# An antibody Fv against a DUF503 domain-containing protein

The target was a DUF503 domain-containing protein from unclassified Spirochaetota.

Target sequence: MIIGLLTIQIDIPHWETVKERRNLIRSIKDKIRKKFNVSVSEIVEEDHFGQKTIIAVSAVSNETDHLNSVLSNVYNLVERFHPDIIHSYSTNFIVHE

Starting antibody, numbered sequentially along each chain: VH: QVQLQQSGPGLVKPSGTLSLTCAVSGASGTFGVLYSWVRQSPGRGLEWIGGINRSGDTHYSPSLKSRVTMSVDQPKNQFSLHLTSVTAADTAVYYCARLKRKSSYWGQGTLVTVSS VL: DIQLTQSPSSLSVSVGDRVTITCRASQAVSYYLAWYQQKPGKAPKLLLYAASRLQSGVPSRFSGSGSGTDFTLTISSLQPEDFATYYCQHYYSGFFFGGGTKVEIK

Computed backbone of the complex, before any changes:
């Protein structure tokens, strides 16, 4: 059993309101859920420089190639609609016996 | 491509109001955009005056806040600057800019002279 | 206000030289720092954003580093078209420019 985790760090400019930030993140999560059978969550982290927003996406399968394909397509969807706000992303796989 | 075209008078009397307009063409989407004005006195550095987002929320430089008004007219794809009570210290080249996190587009610049 | 101090204020250099420009913020700005190039009579042009990321179409001889308060712009081998004034600019809170660094021919 393999668990795939995609994390996307989002930078939304400080000149957008809290409401607009919340609406954008909700829209991204809804687009992902509509098209993919994955778990998606918003994670907010505070550090000494300010607030960080991460969209975390996970899926399980017996095959790493399948997980990589699904998570890559999730990333491509977000990048297509909102390329300006993506700071970084990473994909990790955890084998669980 | 995105283009910004500035308009407005280049001469303003002391104590008057400096008024400039910027027309934006070729752009799509407004999320994350700050419609900004930046000025540069002759032979000096860049000074951000302020900006306005798509919702009409304004962000002004603290040193100019009491004299600055900005507006956006989304149907016309235009945004404007008004700076009141001008003095010779406000003589500068004024630029409009459409700023995003990963891109910036600038107008051609307008020299505004404050003189009797 | 978070102030940006650039060093040096001017440079006299030759084509092919390695150029280093520094920018110091009075308070930490994370990676929310940009670098602009401006030639006389022209509007500023964005070179780098997020401290180190090249804008599309910017030559790879330009690089940026730093986070927090101390930032550096480097031109690895100066070209004739690189004689210009360079500004750092933070967008952490507000939108403010450094004083500029003029890079001119020796």
């Amino acid at each position: 059993m393999i668990i795939g985790l995609l994390t996307i760090q989002i930078d939304i400019p400080h000149w957008e309101t809290v409401k607009e930030r919340r609406n954008l993140i909700r829209s991204i999560k809804d687009k992902i859920r509509k098209k993919f059978n994955v778990s998606v969550s918003e994670i907010v982290e505070e550090d000494h420089f300010g607030q960080k927003t991460i969209i975390a996406v996970s899926a399980v399968s017996n095959e790493t190639d399948h997980l990589n394909s699904v998570l890559s397509n999730v990333y491509n969807l977000v990048e297509r609609f909102h390329p300006d706000i993506i700071h970084s992303y990473s994909t990790n796989f955890i084998v669980h016996e | 491509q995105v283009q910004l075209q500035q308009s407005g008078p280049g001469l303003v009397k002391p104590s008057g109001t400096l008024s400039l307009t910027c027309a934006v063409s070729g752009a799509s989407g407004t999320f994350g955009v700050l419609y900004s004005w930046v000025r540069q006195s002759p032979g000096r550095g860049l000074e951000w005056i302020g900006g306005i987002n798509r919702s009409g929320d304004t962000h002004y430089s603290p040193s100019l806040k009491s004299r600055v008004t900005m507006s956006v007219d989304q149907p016309k794809n235009q945004f404007s600057l008004h700076l009141t009570s001008v003095t010779a210290a406000d003589t500068a080249v004024y630029y409009c800019a459409r700023l995003k996190r990963k891109s910036s587009y600038w107008g051609q610049g307008t020299l505004v002279t404050v003189s009797s | 206000d978070i102030q940006l101090t650039q060093s040096p204020s001017s440079l006299s250099v030759s084509v092919g030289d390695r150029v280093t420009i520094t920018c110091r913020a009075s308070q930490a700005v994370s990676y929310y720092l940009a670098w602009y190039q401006q030639k006389p009579g022209k509007a500023p042009k964005l070179l780098l954003y997020a401290a180190s990321r090249l804008q599309s179409g910017v030559p790879s001889r330009f690089s940026g580093s730093g986070s927090g308060t101390d930032f550096t712009l480097t031109i690895s081998s100066l070209q004739p078209e690189d004689f210009a004034t360079y500004y750092c600019q933070h967008y952490y809170s507000g939108f403010f420019f450094g004083g500029g660094t003029k890079v001119e021919i020796k």

Every structure and binding change we will discuss was predicted by computer, and none was measured.

## Round 1

Here heavy-chain Asp57Thr and light-chain Ser30Asp raised predicted binding. In heavy-chain CDR2, threonine turned a glancing contact with the target's Thr17 into packing. In light-chain CDR1, aspartate still rested against target Phe49 and added a salt bridge to Lys52, despite the like charge of nearby Asp47. Either change could have helped, and we carried both forward as the running best.

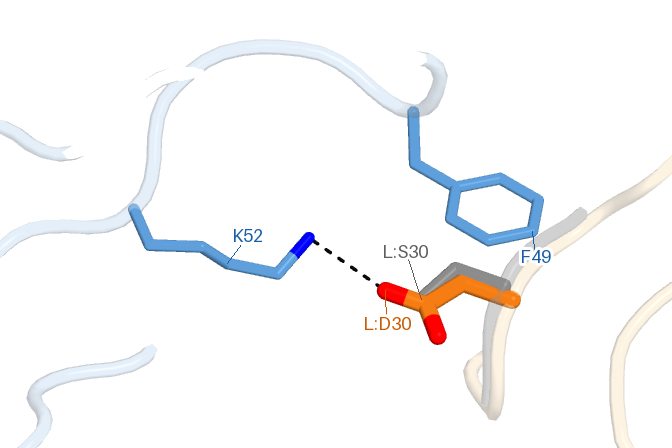
Light-chain Ser30Asp beside target Phe49 and Lys52, with the old side chain gray, the new one orange and target residues blue. Throughout, dashed lines are the polar contacts of just the one model drawn; some don't hold up in repeat predictions, and the text doesn't count them.

## Round 2

With light-chain Tyr31Phe and Phe95Tyr, predicted affinity was far lower than for the running best. Phenylalanine at 31 still packed on the target's Asp11 and His87, but without a hydroxyl it lost the hydrogen bonds to Gln9 and Asp11. Tyrosine at 95, in CDR3, still lay against target Trp15. The missing hydroxyl was a plausible cause, although some heavy-chain contacts also disappeared.

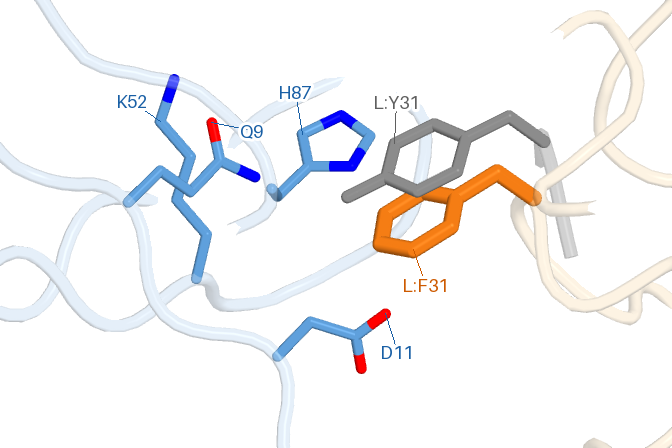
Light-chain Tyr31Phe with target Gln9, Asp11, Lys52 and His87.

## Round 3

Heavy-chain Gly32Thr and Lys100Arg brought a large predicted affinity loss. Gly32, in CDR1, had made backbone hydrogen bonds to the target's Trp15 and Glu16, while Lys100, in CDR3, had packed on Asp84. A side chain at 32 might have disturbed that close approach, but the variant could not be placed reliably, so no contacts could confirm it.

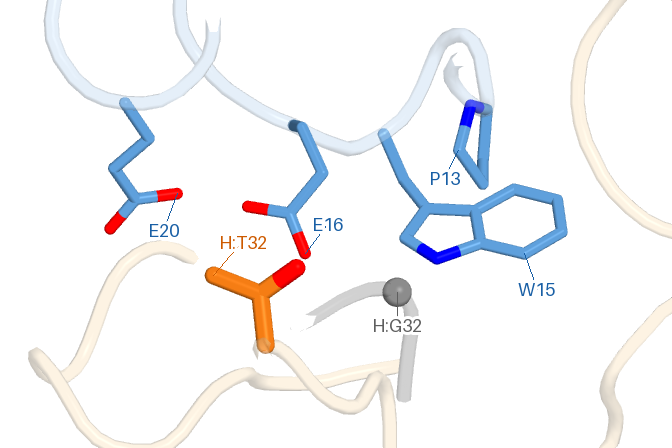
Heavy-chain Gly32Thr, laid onto the earlier design's pose, with target Pro13, Trp15, Glu16 and Glu20.

## Round 4

Here light-chain Tyr31Asn and Phe95Leu were predicted to lower binding sharply. Asparagine gave up tyrosine's hydrogen bonds and only brushed the target's His87, while leucine hardly reached Trp15. Heavy-chain Arg101 also lost its bonds to target Ile86 and His87. Both replacements were probably too small to do the work of the rings.

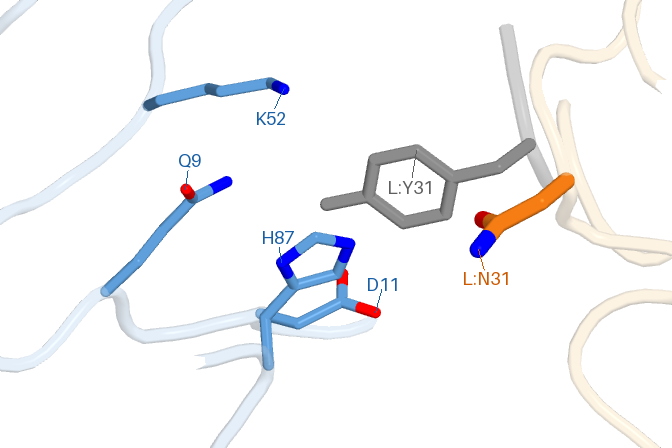
Light-chain Tyr31Asn with target Gln9, Asp11, Lys52 and His87.

## Round 5

For heavy-chain Leu34Gly with light-chain Phe95Val, computed affinity fell far below the running best. Both original residues, one from each chain, had packed on the target's Trp15, and the variant had no dependable pose. Shrinking them together presumably removed much of the hydrophobic seat for that tryptophan.

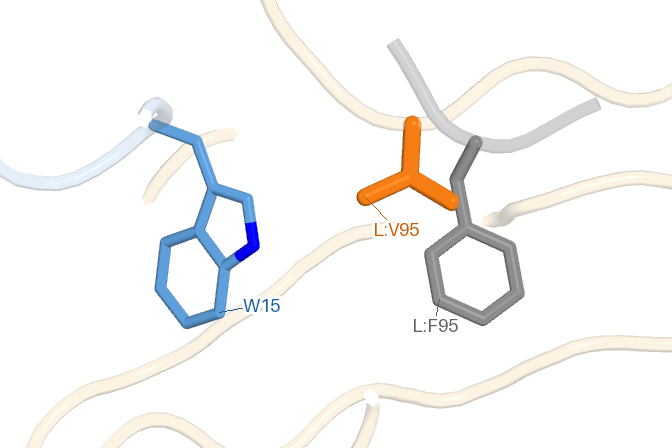
Light-chain Phe95Val with target Trp15.

## Round 6

Heavy-chain Lys102Pro and light-chain Ser93Val gave a large loss in predicted affinity. Lys102 had packed on the target's Asp84 and bonded to it through its backbone, whereas Ser93 had merely grazed His14. Proline lacks an amide hydrogen and restricts a loop's shape, so it was the likelier culprit, but no trustworthy pose emerged to show this.

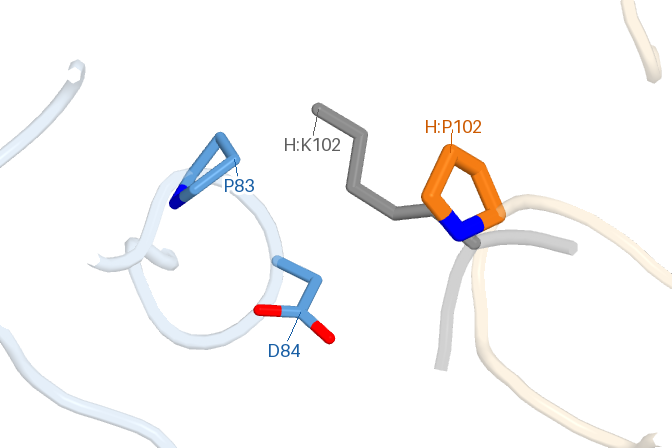
Heavy-chain Lys102Pro with target Pro83 and Asp84.

## Round 7

Here heavy-chain Arg101Tyr and light-chain Gly94Asp lowered predicted binding. Arg101, in CDR3, had formed a salt bridge with the target's Asp11 and hydrogen bonds with Asp84, Ile86 and His87. Tyrosine kept only packing on Asp11. Aspartate at 94 lost glycine's backbone bond to target His14. New contacts elsewhere, including a salt bridge from heavy-chain Lys100 to target Asp84, apparently did not compensate.

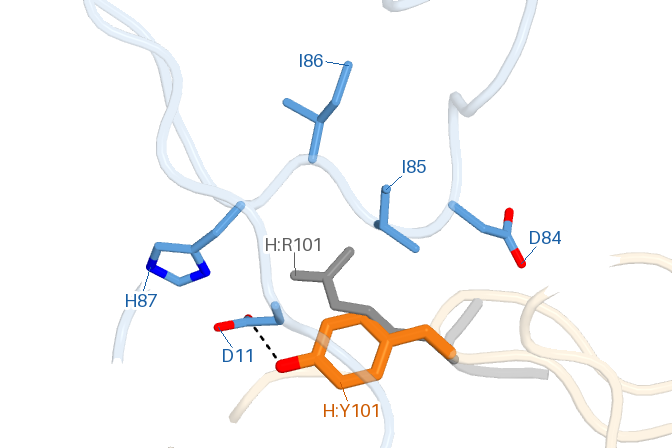
Heavy-chain Arg101Tyr with target Asp11, Asp84, Ile85, Ile86 and His87.

## Round 8

With light-chain Tyr31Asn and Tyr32Ser, expected affinity was far lower than for the running best. Both tyrosines had hydrogen-bonded to the target's Asp11. Asparagine again only skimmed His87, serine made no lasting contact, and neighboring light-chain Asp30 lost its salt bridge to target Lys52. Polarity alone seemed insufficient without the reach of a ring.

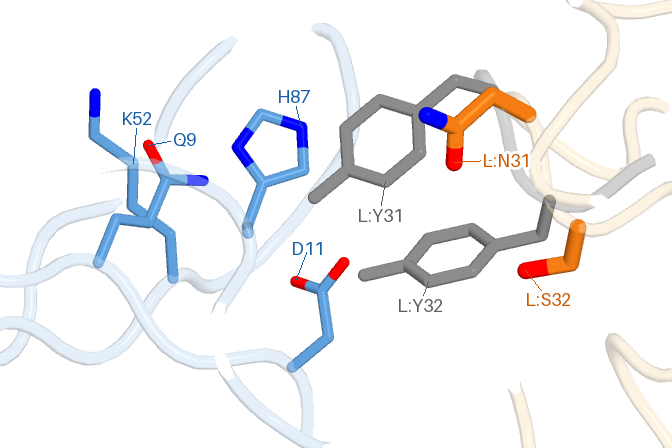
Light-chain Tyr31Asn and Tyr32Ser with target Gln9, Asp11, Lys52 and His87.

## Round 9

Light-chain Arg53Tyr and Tyr91Leu led to a predicted affinity loss. Arg53, in CDR2, had packed on the target's His87 and bonded to its backbone, but tyrosine made only slight contact there. Leucine at 91 actually packed on target Trp15, which the old tyrosine had just grazed. That pointed toward the lost arginine as the cost, without proving it.

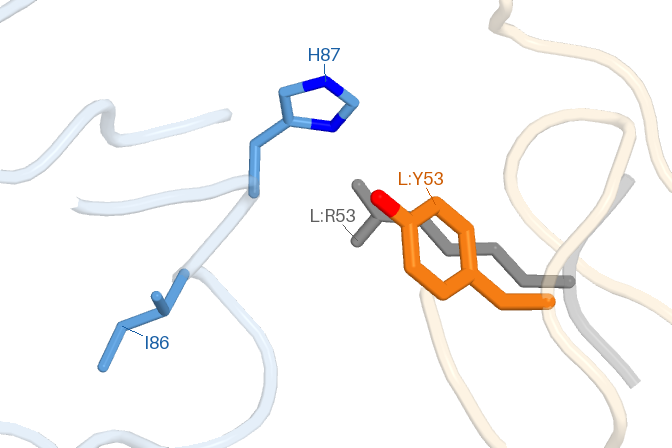
Light-chain Arg53Tyr with target Ile86 and His87.

## Round 10

Here heavy-chain His59Ser and light-chain Tyr92Asn lowered modelled binding substantially. His59, in CDR2, had packed on the target's Trp15 and bonded to its backbone, and Tyr92, in CDR3, had done the same with Phe49. Serine held no stable contact, while asparagine made a backbone bond to target His14 instead. Losing two rings that combined packing with hydrogen bonding probably outweighed the gains.

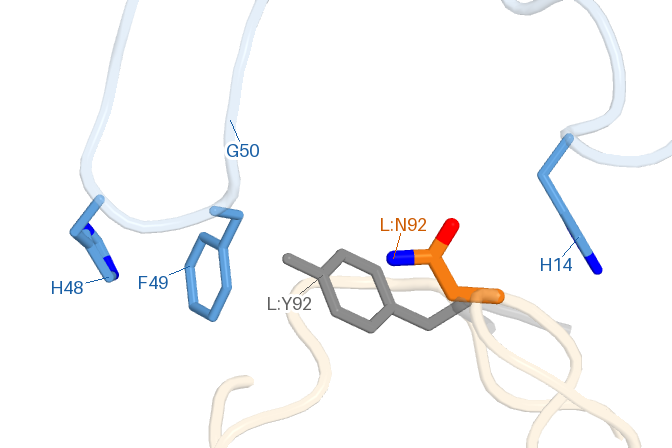
Light-chain Tyr92Asn with target His14, His48, Phe49 and Gly50.

## Round 11

For heavy-chain Val33Leu with light-chain Asp30Tyr, predicted affinity was far below the running best. Leucine, like valine, scarcely met the target's Trp15 and Glu16. Tyrosine still packed on Phe49 and escaped the like charge of Asp47, but surrendered the salt bridge to Lys52. That bridge may have been worth its unfavorable neighbor, though heavy-chain Thr57 also slipped off target Thr17.

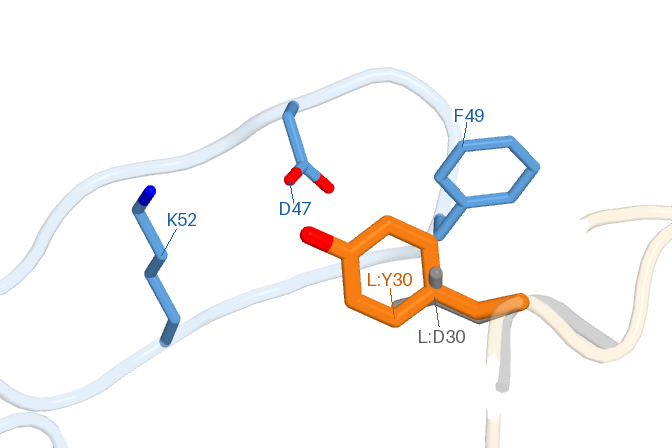
Light-chain Asp30Tyr with target Asp47, Phe49 and Lys52.

## Round 12

Heavy-chain Arg101Phe and Lys102His produced a loss in computed affinity. Phenylalanine spread across the target's Asp11, Ile12, Pro13 and Trp15, and histidine still packed on Asp84. However, both positions lost their backbone bonds to Asp84, arginine's other polar contacts vanished, and light-chain Ala28 and Asp30 came away from target Phe49. The broader packing may have come at the price of a shifted fit.

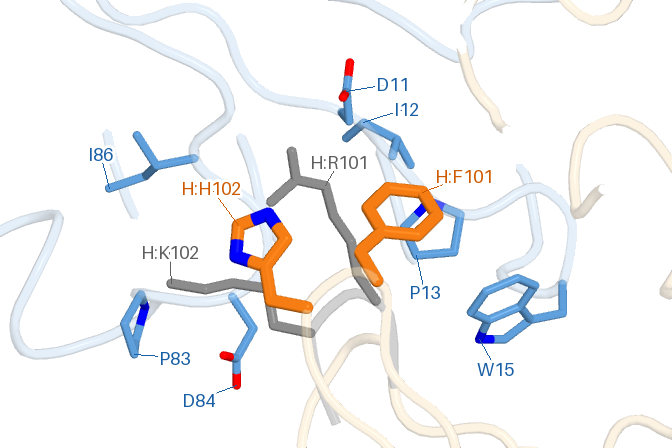
Heavy-chain Arg101Phe and Lys102His with target Asp11, Ile12, Pro13, Trp15, Pro83, Asp84 and Ile86.

## Round 13

Here heavy-chain Arg54His and Arg101Ile raised predicted binding. Arg54, in CDR2, had no persistent contact in the running best, and histidine only brushed the target's Glu16. Isoleucine gave up the Asp11 salt bridge but packed on Asp11 and Pro13 and, unlike tyrosine or phenylalanine, preserved the backbone bond to Asp84. Heavy-chain Phe31 and Ser55 also gained packing on target Arg21 and Glu20, respectively.

So the salt bridge was dispensable, and a compact hydrophobic side chain perhaps let the loop sit better than a ring did. We could not divide the credit, and both substitutions entered the running best.

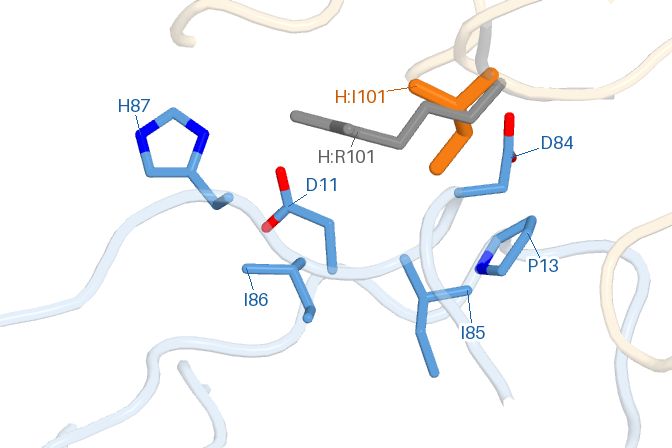
Heavy-chain Arg101Ile with target Asp11, Pro13, Asp84, Ile85, Ile86 and His87.

## Round 14

With heavy-chain Gly32Asp and light-chain Arg53Gly, predicted affinity was lower than for the new running best. Aspartate packed on the target's Pro13 and Ile85 and kept the backbone bond to Trp15, but lost the one to Glu16 and brought negative charge near Asp84. Glycine at 53 abandoned target His87. Repulsion and lost contacts could each have contributed.

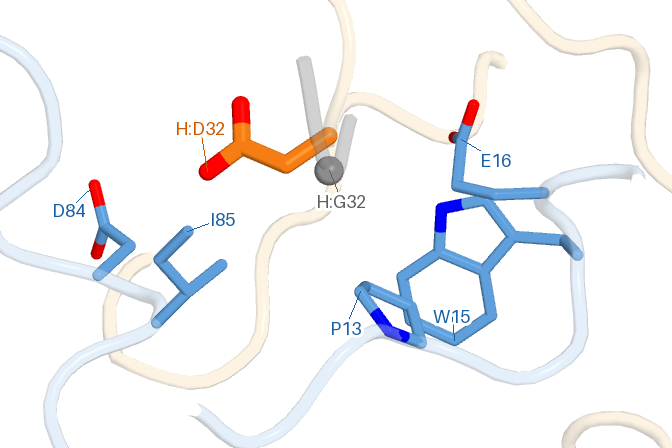
Heavy-chain Gly32Asp with target Pro13, Trp15, Glu16, Asp84 and Ile85.

## Round 15

Heavy-chain Phe31His and light-chain Arg53Tyr resulted in a predicted affinity loss. Phe31, in CDR1, had nestled among the target's Ile12, Glu16, Glu20, Arg21, Leu24 and Ile85. The smaller, more polar histidine only skimmed Glu16, Leu24 and His82, suggesting a poor match to this partly hydrophobic patch. Tyrosine at 53 packed on target His87 but lacked arginine's hydrogen bonds.

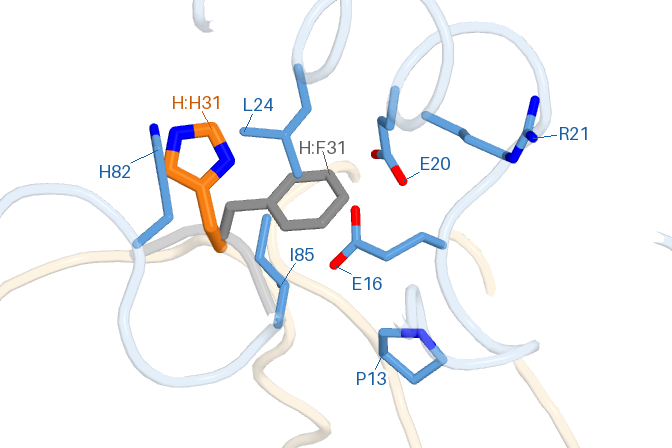
Heavy-chain Phe31His with target Pro13, Glu16, Glu20, Arg21, Leu24, His82 and Ile85.

## Round 16

Here heavy-chain Ser55Asn and light-chain Tyr31Val were predicted to weaken binding greatly. Ser55 had packed on and hydrogen-bonded to the target's Glu20. Asparagine hardly touched it, and heavy-chain Asn53 lost its bond there too. Valine lost the bonds to target Gln9 and Asp11 and only grazed His87. Every replacement of light-chain Tyr31 had now accompanied a large predicted drop, though never as a lone substitution.

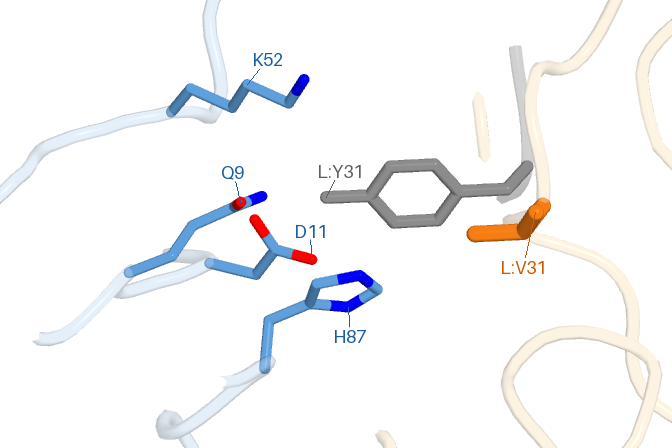
Light-chain Tyr31Val with target Gln9, Asp11, Lys52 and His87.

## Round 17

For heavy-chain His59Tyr with light-chain Ser93Thr, expected affinity was similar to the running best. Tyrosine reproduced histidine's packing and hydrogen bond at the target's Trp15, and threonine stayed as marginal to His14 as serine had been. Position 59 thus seemed to accept another hydrogen-bonding ring. Neither substitution was kept.

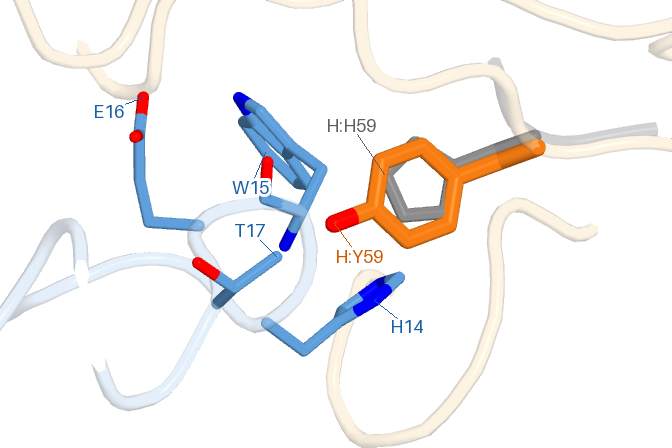
Heavy-chain His59Tyr with target His14, Trp15, Glu16 and Thr17.

## Round 18

Light-chain Arg53Lys and Tyr91Lys gave a large predicted affinity loss. Lysine at 53 kept the charge but lost hold of the target's His87, suggesting that arginine's flat, hydrogen-bonding end mattered. Lysine at 91 traded packing on target Trp15 for a backbone bond to His14, and light-chain Asp30 lost its salt bridge to target Lys52.

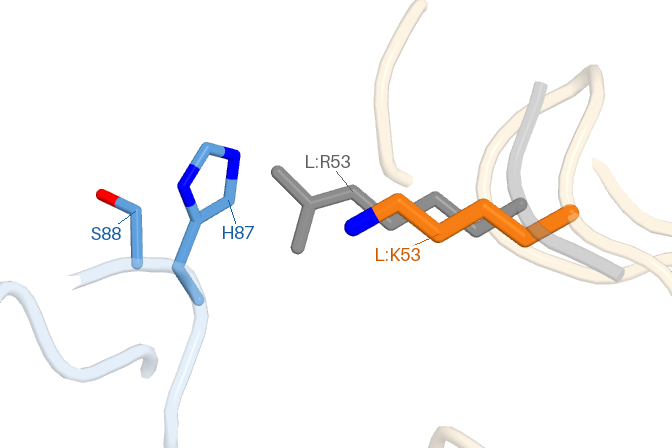
Light-chain Arg53Lys with target His87 and Ser88.

## What the predictions favor

The best design overall came from round 13 and carried heavy-chain Arg54His, Asp57Thr and Arg101Ile with light-chain Ser30Asp. Its interface was modelled with confidence, and its predicted binding was far better than at the start.

Final sequence: VH: QVQLQQSGPGLVKPSGTLSLTCAVSGASGTFGVLYSWVRQSPGRGLEWIGGINHSGTTHYSPSLKSRVTMSVDQPKNQFSLHLTSVTAADTAVYYCARLKIKSSYWGQGTLVTVSS VL: DIQLTQSPSSLSVSVGDRVTITCRASQAVDYYLAWYQQKPGKAPKLLLYAASRLQSGVPSRFSGSGSGTDFTLTISSLQPEDFATYYCQHYYSGFFFGGGTKVEIK

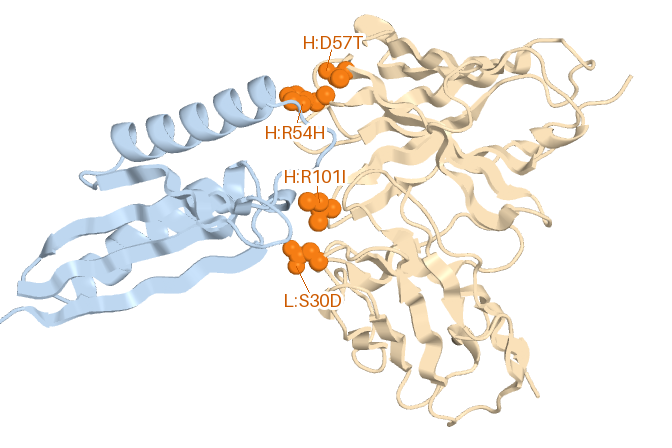
The whole final complex, with the target pale blue, the binder pale orange and side chains that differ from the start as orange spheres.

So what does this target want? Because substitutions came in pairs, each preference is an inference. The predictions favor enclosing the target's Trp15 with hydrophobic and aromatic side chains: heavy-chain Leu34, light-chain Tyr91 and Phe95, and histidine or tyrosine at heavy-chain 59. They favor heavy-chain Phe31 against target Ile12, Leu24 and Ile85, and small polar residues, heavy-chain Asn53, Ser55 and Thr57, around target Glu20.

On the target's strands, they favor light-chain Tyr31 reaching Gln9 and Asp11, Arg53 holding His87, and Asp30 pairing with Lys52, while light-chain Tyr92 covers the loop residue Phe49. Backbone bonds appear valuable too, favoring glycine at heavy-chain 32 and light-chain 94, and heavy-chain Ile101 and Lys102 alongside target Asp84.

The changes to avoid, by these predictions, are shrinking the residues around target Trp15, removing the ring or hydroxyl of light-chain Tyr31, replacing light-chain Arg53, and putting a side chain at heavy-chain 32, an aromatic ring at 101 or proline at 102.